# Fitting a nanobody to a bacterial response regulator

The target is a response regulator from Gammaproteobacteria, or possibly one domain of it. The site spans helices and neighboring loops, mixing hydrophobic side chains with charged and polar groups.

Target sequence: VLGHHISMRSWPGQGSVFSITLDRAQPMPSSLTQTVAMVNEKGSELQHLRVLCVDNEPDILVGMRDLLERWGCEVKTASDIHGSLKALEGQWIPDVILSDYRLDNGRTGLEVLQQCRLRLGDCFAGVIISADRNPDILDGIQSSGFRFMAKPIKPLKLRALLNSLS

Starting nanobody, 121 residues: QVQLVESGGGLVQAGGSLRLSCAASGFTVSRNAMGWYRQAPGKQRELVAAINHDGDIFYADFVKGRFTISRGNAKNTVYLQMNSLSVEDTAVYYCATVVRRRGGRGSDIYWGQGTQVTVSS

Structure prediction before any mutation:
């Protein structure tokens, strides 16, 4: 793969615009590229985004926390419905809840998100993460007003999703 | 300017009833998730019942059909009708709402000052 220029422009109150220009010969001067990247990062920053991650596998929760915190997110984790609801008992209100679809004992992340909605209304965005491609499951997620992300989780794809939800 | 004022608490004998009210200002109860919580001494605050903008209702398992949450949109008020009260229901009851922040990302939860419910045996 030959050289690439990645640029992103943000307008106040309008969100971020991604563009990719493929350049096979010469990169742009680094000082100009750094200025554009700094402006684009401000428009796409996830700083202080509050994320609740729900997954019954502890190693996944550790990895997700590490990744999200690297992006500046505030992260809480839970392994089931009970832990998820316990995370909501205080003053901390998540902006986004990311839940694995299949949890222990036949429970689902959709159930987690629906329970959270009863407490929070539409003040958060819900995302189900799953390797399952069953159309009935996917239709149920989308008809409930939640988003879907396929496993394996790709960091740039997750970052783009979180930016679109903010 | 979001304010929540609870009323209707008091002392009641086991088996009795109370109706709690939560008068809201600074937001519209029909457009927000509203909840009743309770906190007994030395315990964590726990959700009792909630109603969201779509009218979907949640009750905690311990309610067992004894309480009813409702809202009076004309009065911008949320109610909790509490029947068949037992000593275990003794607590301070709080009204709460989650409201999106203006001019920023995210939401905040707002609490009333609470109203005491005491159930005597």
């Amino acid at each position: 793969v030959l050289g690439h220029h990645i640029s992103m422009r943000s307008w106040p109150g309008q969100g971020s615009v991604f563009s990719i220009t493929l350049d096979r010969a010469q990169p742009m001067p680094s000082s100009l590229t750094q200025t554009v990247a700094m402006v684009n990062e401000k428009g796409s920053e996830l700083q202080h985004l509050r994320v609740l991650c729900v997954d019954n596998e502890p190693d996944i929760l550790v990895g997700m926390r590490d990744l999200l915190e690297r992006w500046g997110c505030e992260v809480k984790t839970a392994s089931d419905i009970h832990g998820s609801l316990k995370a909501l008992e205080g003053q901390w209100i998540p902006d986004v809840i990311l839940s694995d679809y299949r949890l222990d004992n036949g429970r689902t992340g959709l159930e987690v998100l629906q329970q959270c909605r009863l407490r929070l209304g539409d003040c958060f965005a819900g995302v189900i993460i799953s390797a399952d491609r069953n159309p009935d499951i996917l239709d149920g997620i989308q008809s409930s007003g939640f988003r879907f992300m396929a496993k394996p989780i790709k960091p740039l794809k997750l970052r783009a999703l979180l930016n679109s939800l903010s | 300017q979001v304010q929540l004022v609870e009323s209707g608490g008091g002392l009641v004998q086991a088996g009795g009833s109370l109706r709690l009210s939560c008068a809201a200002s600074g937001f519209t109860v029909s457009r927000n998730a509203m909840g009743w919580y309770r906190q007994a001494p030395g315990k964590q605050r726990e959700l009792v019942a909630a109603i969201n903008h779509d009218g979907d209702i949640f009750y905690a398992d311990f309610v067992k059909g004894r309480f009813t949450i409702s809202r009076g949109n004309a009065k911008n008020t949320v109610y909790l009708q509490m029947n068949s009260l037992s000593v275990e229901d003794t607590a301070v009851y709080y009204c709460a709402t989650v409201v999106r922040r203006r001019g920023g990302r995210g939401s905040d939860i707002y609490w009333g000052q609470g109203t005491q419910v005491t159930v005597s045996s």

All structures and binding changes here are computed, not measured. Numbering runs sequentially along each chain rather than following an antibody scheme, and residues belong to the nanobody unless marked as the target's. Each variant is built on and compared with the baseline, the best design so far.

## 1. I109V

Q: Is the I109V variant predicted to bind more strongly than the baseline, or more weakly?

A: More strongly, and it becomes the baseline. Position 109, in the CDR3 loop, rests against target Q91 and I93 with either side chain. Valine is one carbon smaller, but the unchanged contacts leave the gain unexplained.

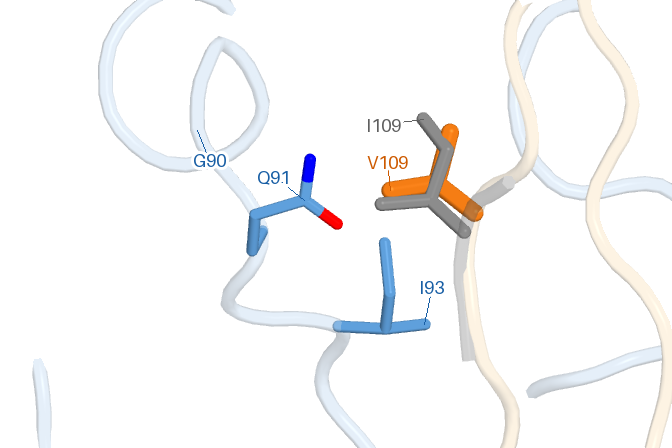
I109V beside target G90, Q91 and I93, with the old side chain gray, the new one orange and target residues blue. Here and below, any dashes link polar atoms that lie close in one sampled model; the text counts only contacts that most of the models share.

## 2. H53Q

Q: True or false: the H53Q variant and the baseline have about equal predicted affinity?

A: False; the variant is predicted to bind far better, and Q53 is kept. In CDR2, histidine lies against target D122, while glutamine also reaches target G121. A flexible, polar amide may suit this loop better than a rigid ring.

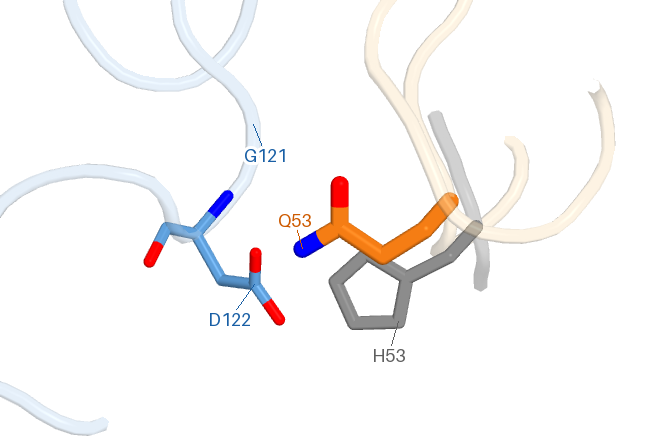
H53Q next to target G121 and D122.

## 3. R100K + R105K + V109L

Q: Is R100K + R105K + V109L a gain, a loss or neutral for modelled binding?

A: A loss, so the baseline stands. K100 preserves the hydrogen bond to target D122's backbone. R105, however, bonds to the backbone of target E45 and Q47 and leans on target L49 and D95, whereas K105 only grazes target S44 and E45. L109 also loses target I93. Either lost grip could matter, since these CDR3 replacements come together.

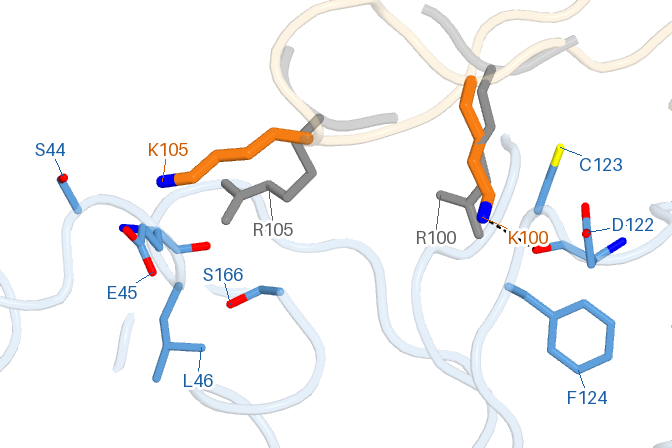
R105K and R100K with target S44, E45, D122 and C123.

## 4. S107W

Q: Does S107W reduce predicted affinity?

A: Yes, sharply, and S107 stays. This CDR3 serine sits against target I93 and C123, and with tryptophan there is no reliable model of the complex. The large ring system probably cannot fit the space.

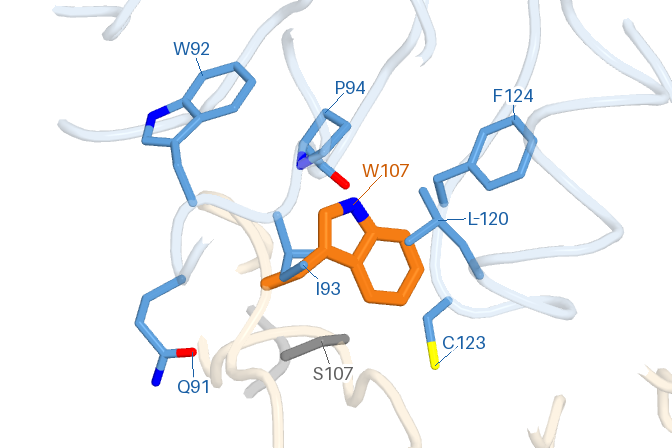
S107W overlaid on the baseline's pose, near target I93, P94 and C123.

## 5. Q53N + R100K + G103D

Q: If Q53N + R100K + G103D were the only difference from the baseline, would computed binding stay the same?

A: No, it would fall steeply, so none is kept. The shorter N53 only brushes target G121 and D122, K100 retains its backbone hydrogen bond, and CDR3 position 103 has no consistent contact before or after. Meanwhile, the unchanged R105 loses target Q47 and D95. Replacing a flexible glycine might reshape CDR3, but this variant does not isolate that effect.

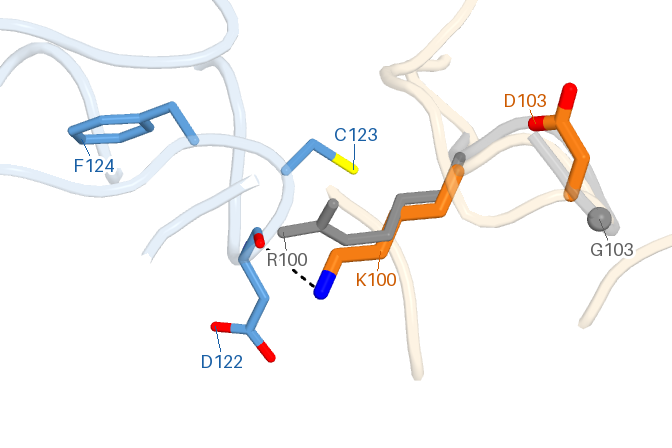
R100K and G103D with target D122, C123 and F124.

## 6. N52Q + I57R + V109I

Q: Which better describes N52Q + I57R + V109I: a stronger predicted binder than the baseline, or a weaker one?

A: A much weaker one, and it is dropped. In CDR2, N52 skims target R117, L118 and G121, and I57 skims target L118. Both become longer, while position 109 reverts to the less favored isoleucine. The variant cannot be placed with confidence, so the cause is unclear.

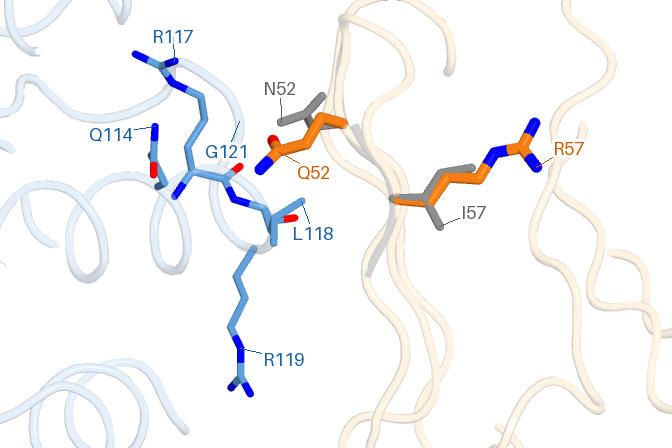
N52Q and I57R overlaid on the baseline's pose, near target R117, L118 and G121.

## 7. S107E

Q: The claim is that S107E leaves modelled binding about equal. True or false?

A: False; modelled binding is far worse, and serine remains. No dependable pose emerges. Glutamate would push a longer, charged side chain against the nonpolar target I93 and C123, so both size and charge may hurt.

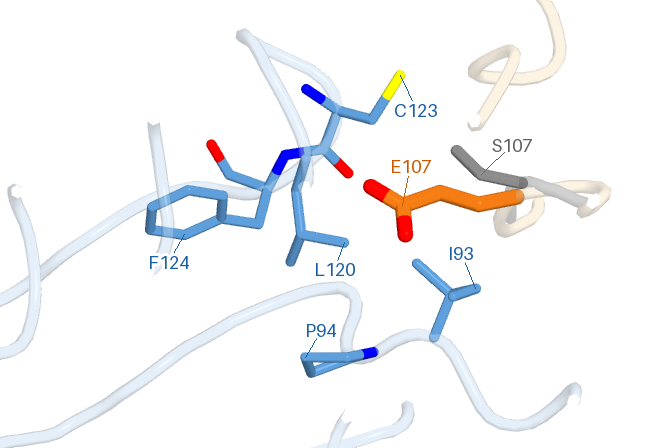
S107E overlaid on the baseline's pose, near target I93, L120 and C123.

## 8. F58Y + R100K + V109R

Q: Which label fits the predicted binding of F58Y + R100K + V109R: gain, loss or neutral?

A: Gain, and all three replacements enter the baseline. Y58 in CDR2 still meets target L118, and K100 keeps arginine's contacts with target D122 and C123. R109 stays against target I93, adds hydrogen bonds to the backbone of target L88 and G90, and bonds to target Q91 through its own backbone. Arginine is well suited to donating hydrogen bonds to carbonyls where a helix ends, a plausible contribution, though the gain belongs to the trio.

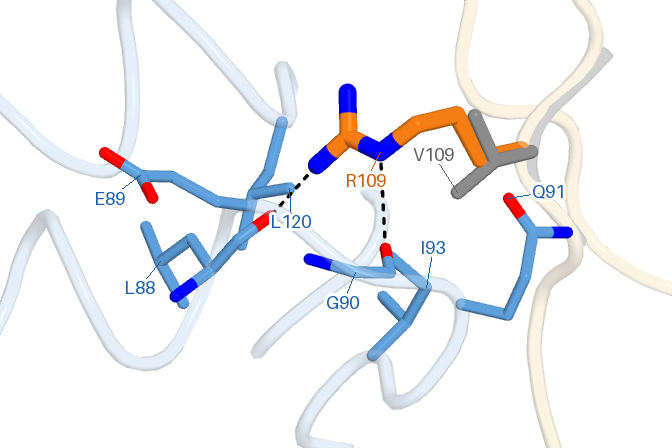
V109R with target L88, G90, Q91 and I93.

## 9. D56I + V98Y + R109L

Q: Does D56I + V98Y + R109L lower the expected affinity?

A: Yes, greatly, and the baseline holds. The variant has no trustworthy pose. In the baseline, D56 in CDR2 only grazes target L118, while V98 in CDR3 nestles among target I93, L120 and C123. Tyrosine may crowd that hydrophobic patch, and leucine cannot make R109's side-chain hydrogen bonds.

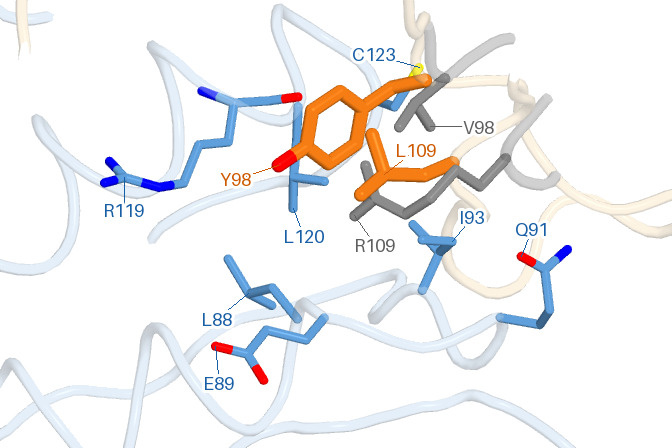
R109L and V98Y overlaid on the baseline's pose, near target L88, I93, L120 and C123.

## 10. R109Y

Q: With R109Y as the only change, would predicted binding remain the same?

A: No, it would drop sharply, so R109 stays. Tyrosine lies against target Q91 and I93, but the hydrogen bonds to target L88, G90 and Q91 disappear. Covering this surface seems a poor substitute for bonding to it.

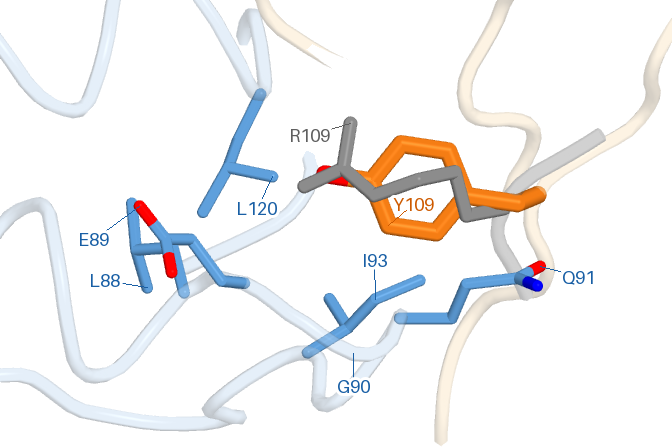
R109Y beside target L88, G90, Q91 and I93.

## 11. A50M + R105H + R109H

Q: Is A50M + R105H + R109H modelled as a stronger or a weaker binder than the baseline?

A: Far weaker, and it is set aside with its pose uncertain. Histidine is probably too short to reproduce either arginine's bonds to the target backbone. Methionine also adds bulk in CDR2, where A50 just reaches target L118. These effects cannot be separated.

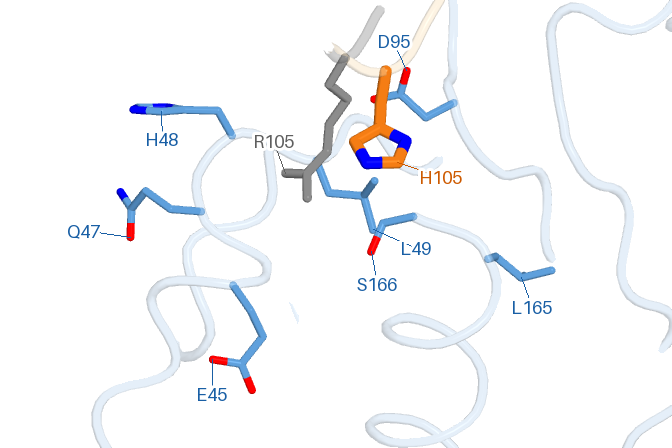
R105H overlaid on the baseline's pose, near target E45, Q47, L49 and D95.

## 12. S107A

Q: True or false: the S107A variant and the baseline are predicted to bind about equally?

A: True, and the baseline keeps serine. Alanine retains target C123 while losing target I93. Together with the tryptophan and glutamate variants, this suggests that small size matters more here than the hydroxyl group.

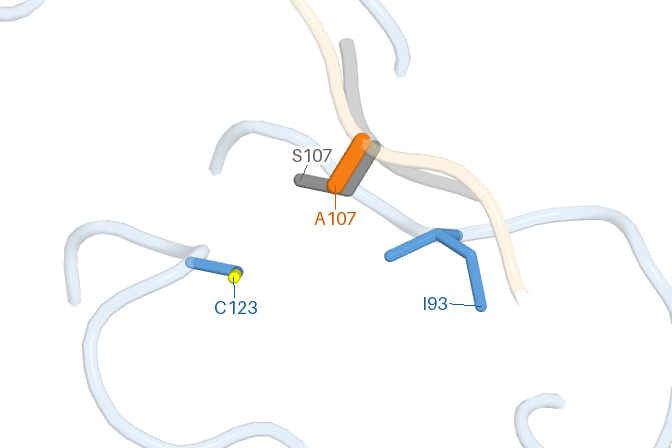
S107A beside target I93 and C123.

## 13. D56I + R105I + R109F

Q: For computed binding, does D56I + R105I + R109F count as gain, loss or neutral?

A: A large loss, and nothing is carried forward. No convincing complex is predicted. Position 56 has little contact to lose, but hydrophobic side chains at 105 and 109 cannot donate the arginines' hydrogen bonds, a likely though unproven cause.

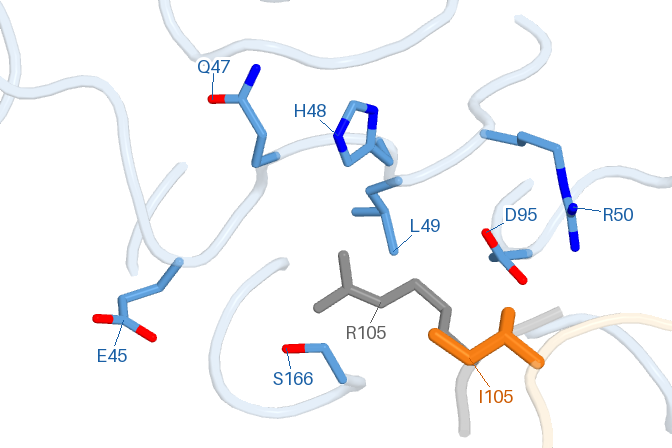
R105I with target E45, Q47, L49 and D95.

## 14. Q53N

Q: Does Q53N reduce modelled affinity?

A: No, it seems steady, and Q53 stays. In the current baseline, glutamine both touches and hydrogen-bonds to target D122. Asparagine keeps the bond, which appears sufficient. Q53N may therefore not explain variant 5, although that variant has a different baseline.

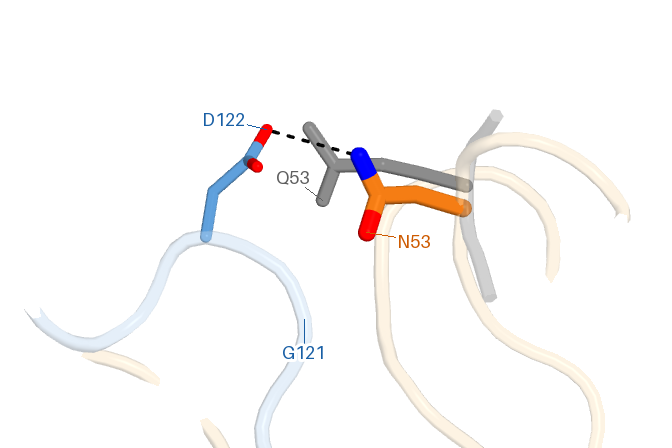
Q53N next to target G121 and D122.

## 15. R109M

Q: If R109M were the only difference, would predicted binding be unchanged?

A: No, it would decrease greatly, so arginine is retained. Methionine still touches target I93 but loses the bonds to target L88, G90 and Q91. Elsewhere, K100 settles against target D122, and R101 no longer sits near the like-charged target R50, yet these shifts do not compensate. A long, flexible chain apparently needs arginine's polar tip here.

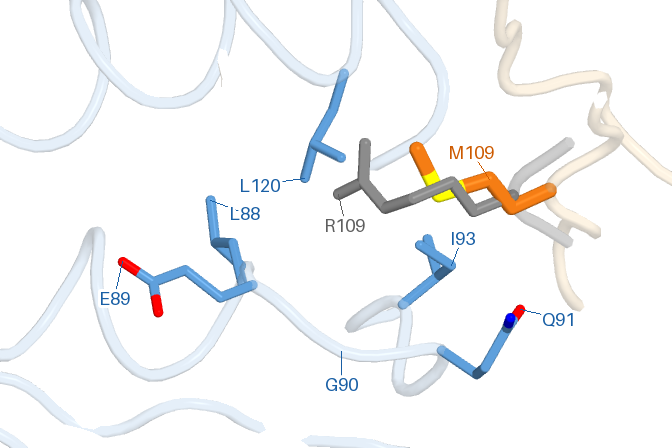
R109M with target L88, G90, Q91 and I93.

## What this target wants

The best design is variant 8, which carries H53Q + F58Y + R100K + I109R relative to the start and is predicted to bind far better.

Final sequence: QVQLVESGGGLVQAGGSLRLSCAASGFTVSRNAMGWYRQAPGKQRELVAAINQDGDIYYADFVKGRFTISRGNAKNTVYLQMNSLSVEDTAVYYCATVVKRRGGRGSDRYWGQGTQVTVSS

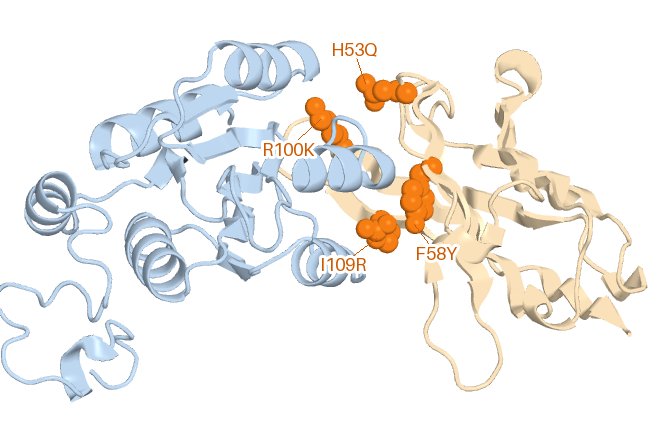
The final complex, with the target pale blue, the nanobody pale orange and side chains that differ from the start as orange spheres.

The predictions favor a hydrophobic center ringed by hydrogen bonds. A33, framework L47, Y58 and V98 cover target I93, L118, R119, L120 and C123. Around them, arginine at 109 reaches the backbone of target L88 and G90, and an amide at 53, glutamine or asparagine, engages target D122. Lysine or arginine at 100 bonds to that same residue's backbone. Arginine at 105 holds the backbone of target E45 and Q47, though its importance is inferred only from combined replacements.

The predictions also favor a small residue at 107, serine or alanine. They argue against bulk or negative charge there, against histidine at 53, and against trading the hydrogen bonds of R109 for hydrophobic or aromatic contact alone.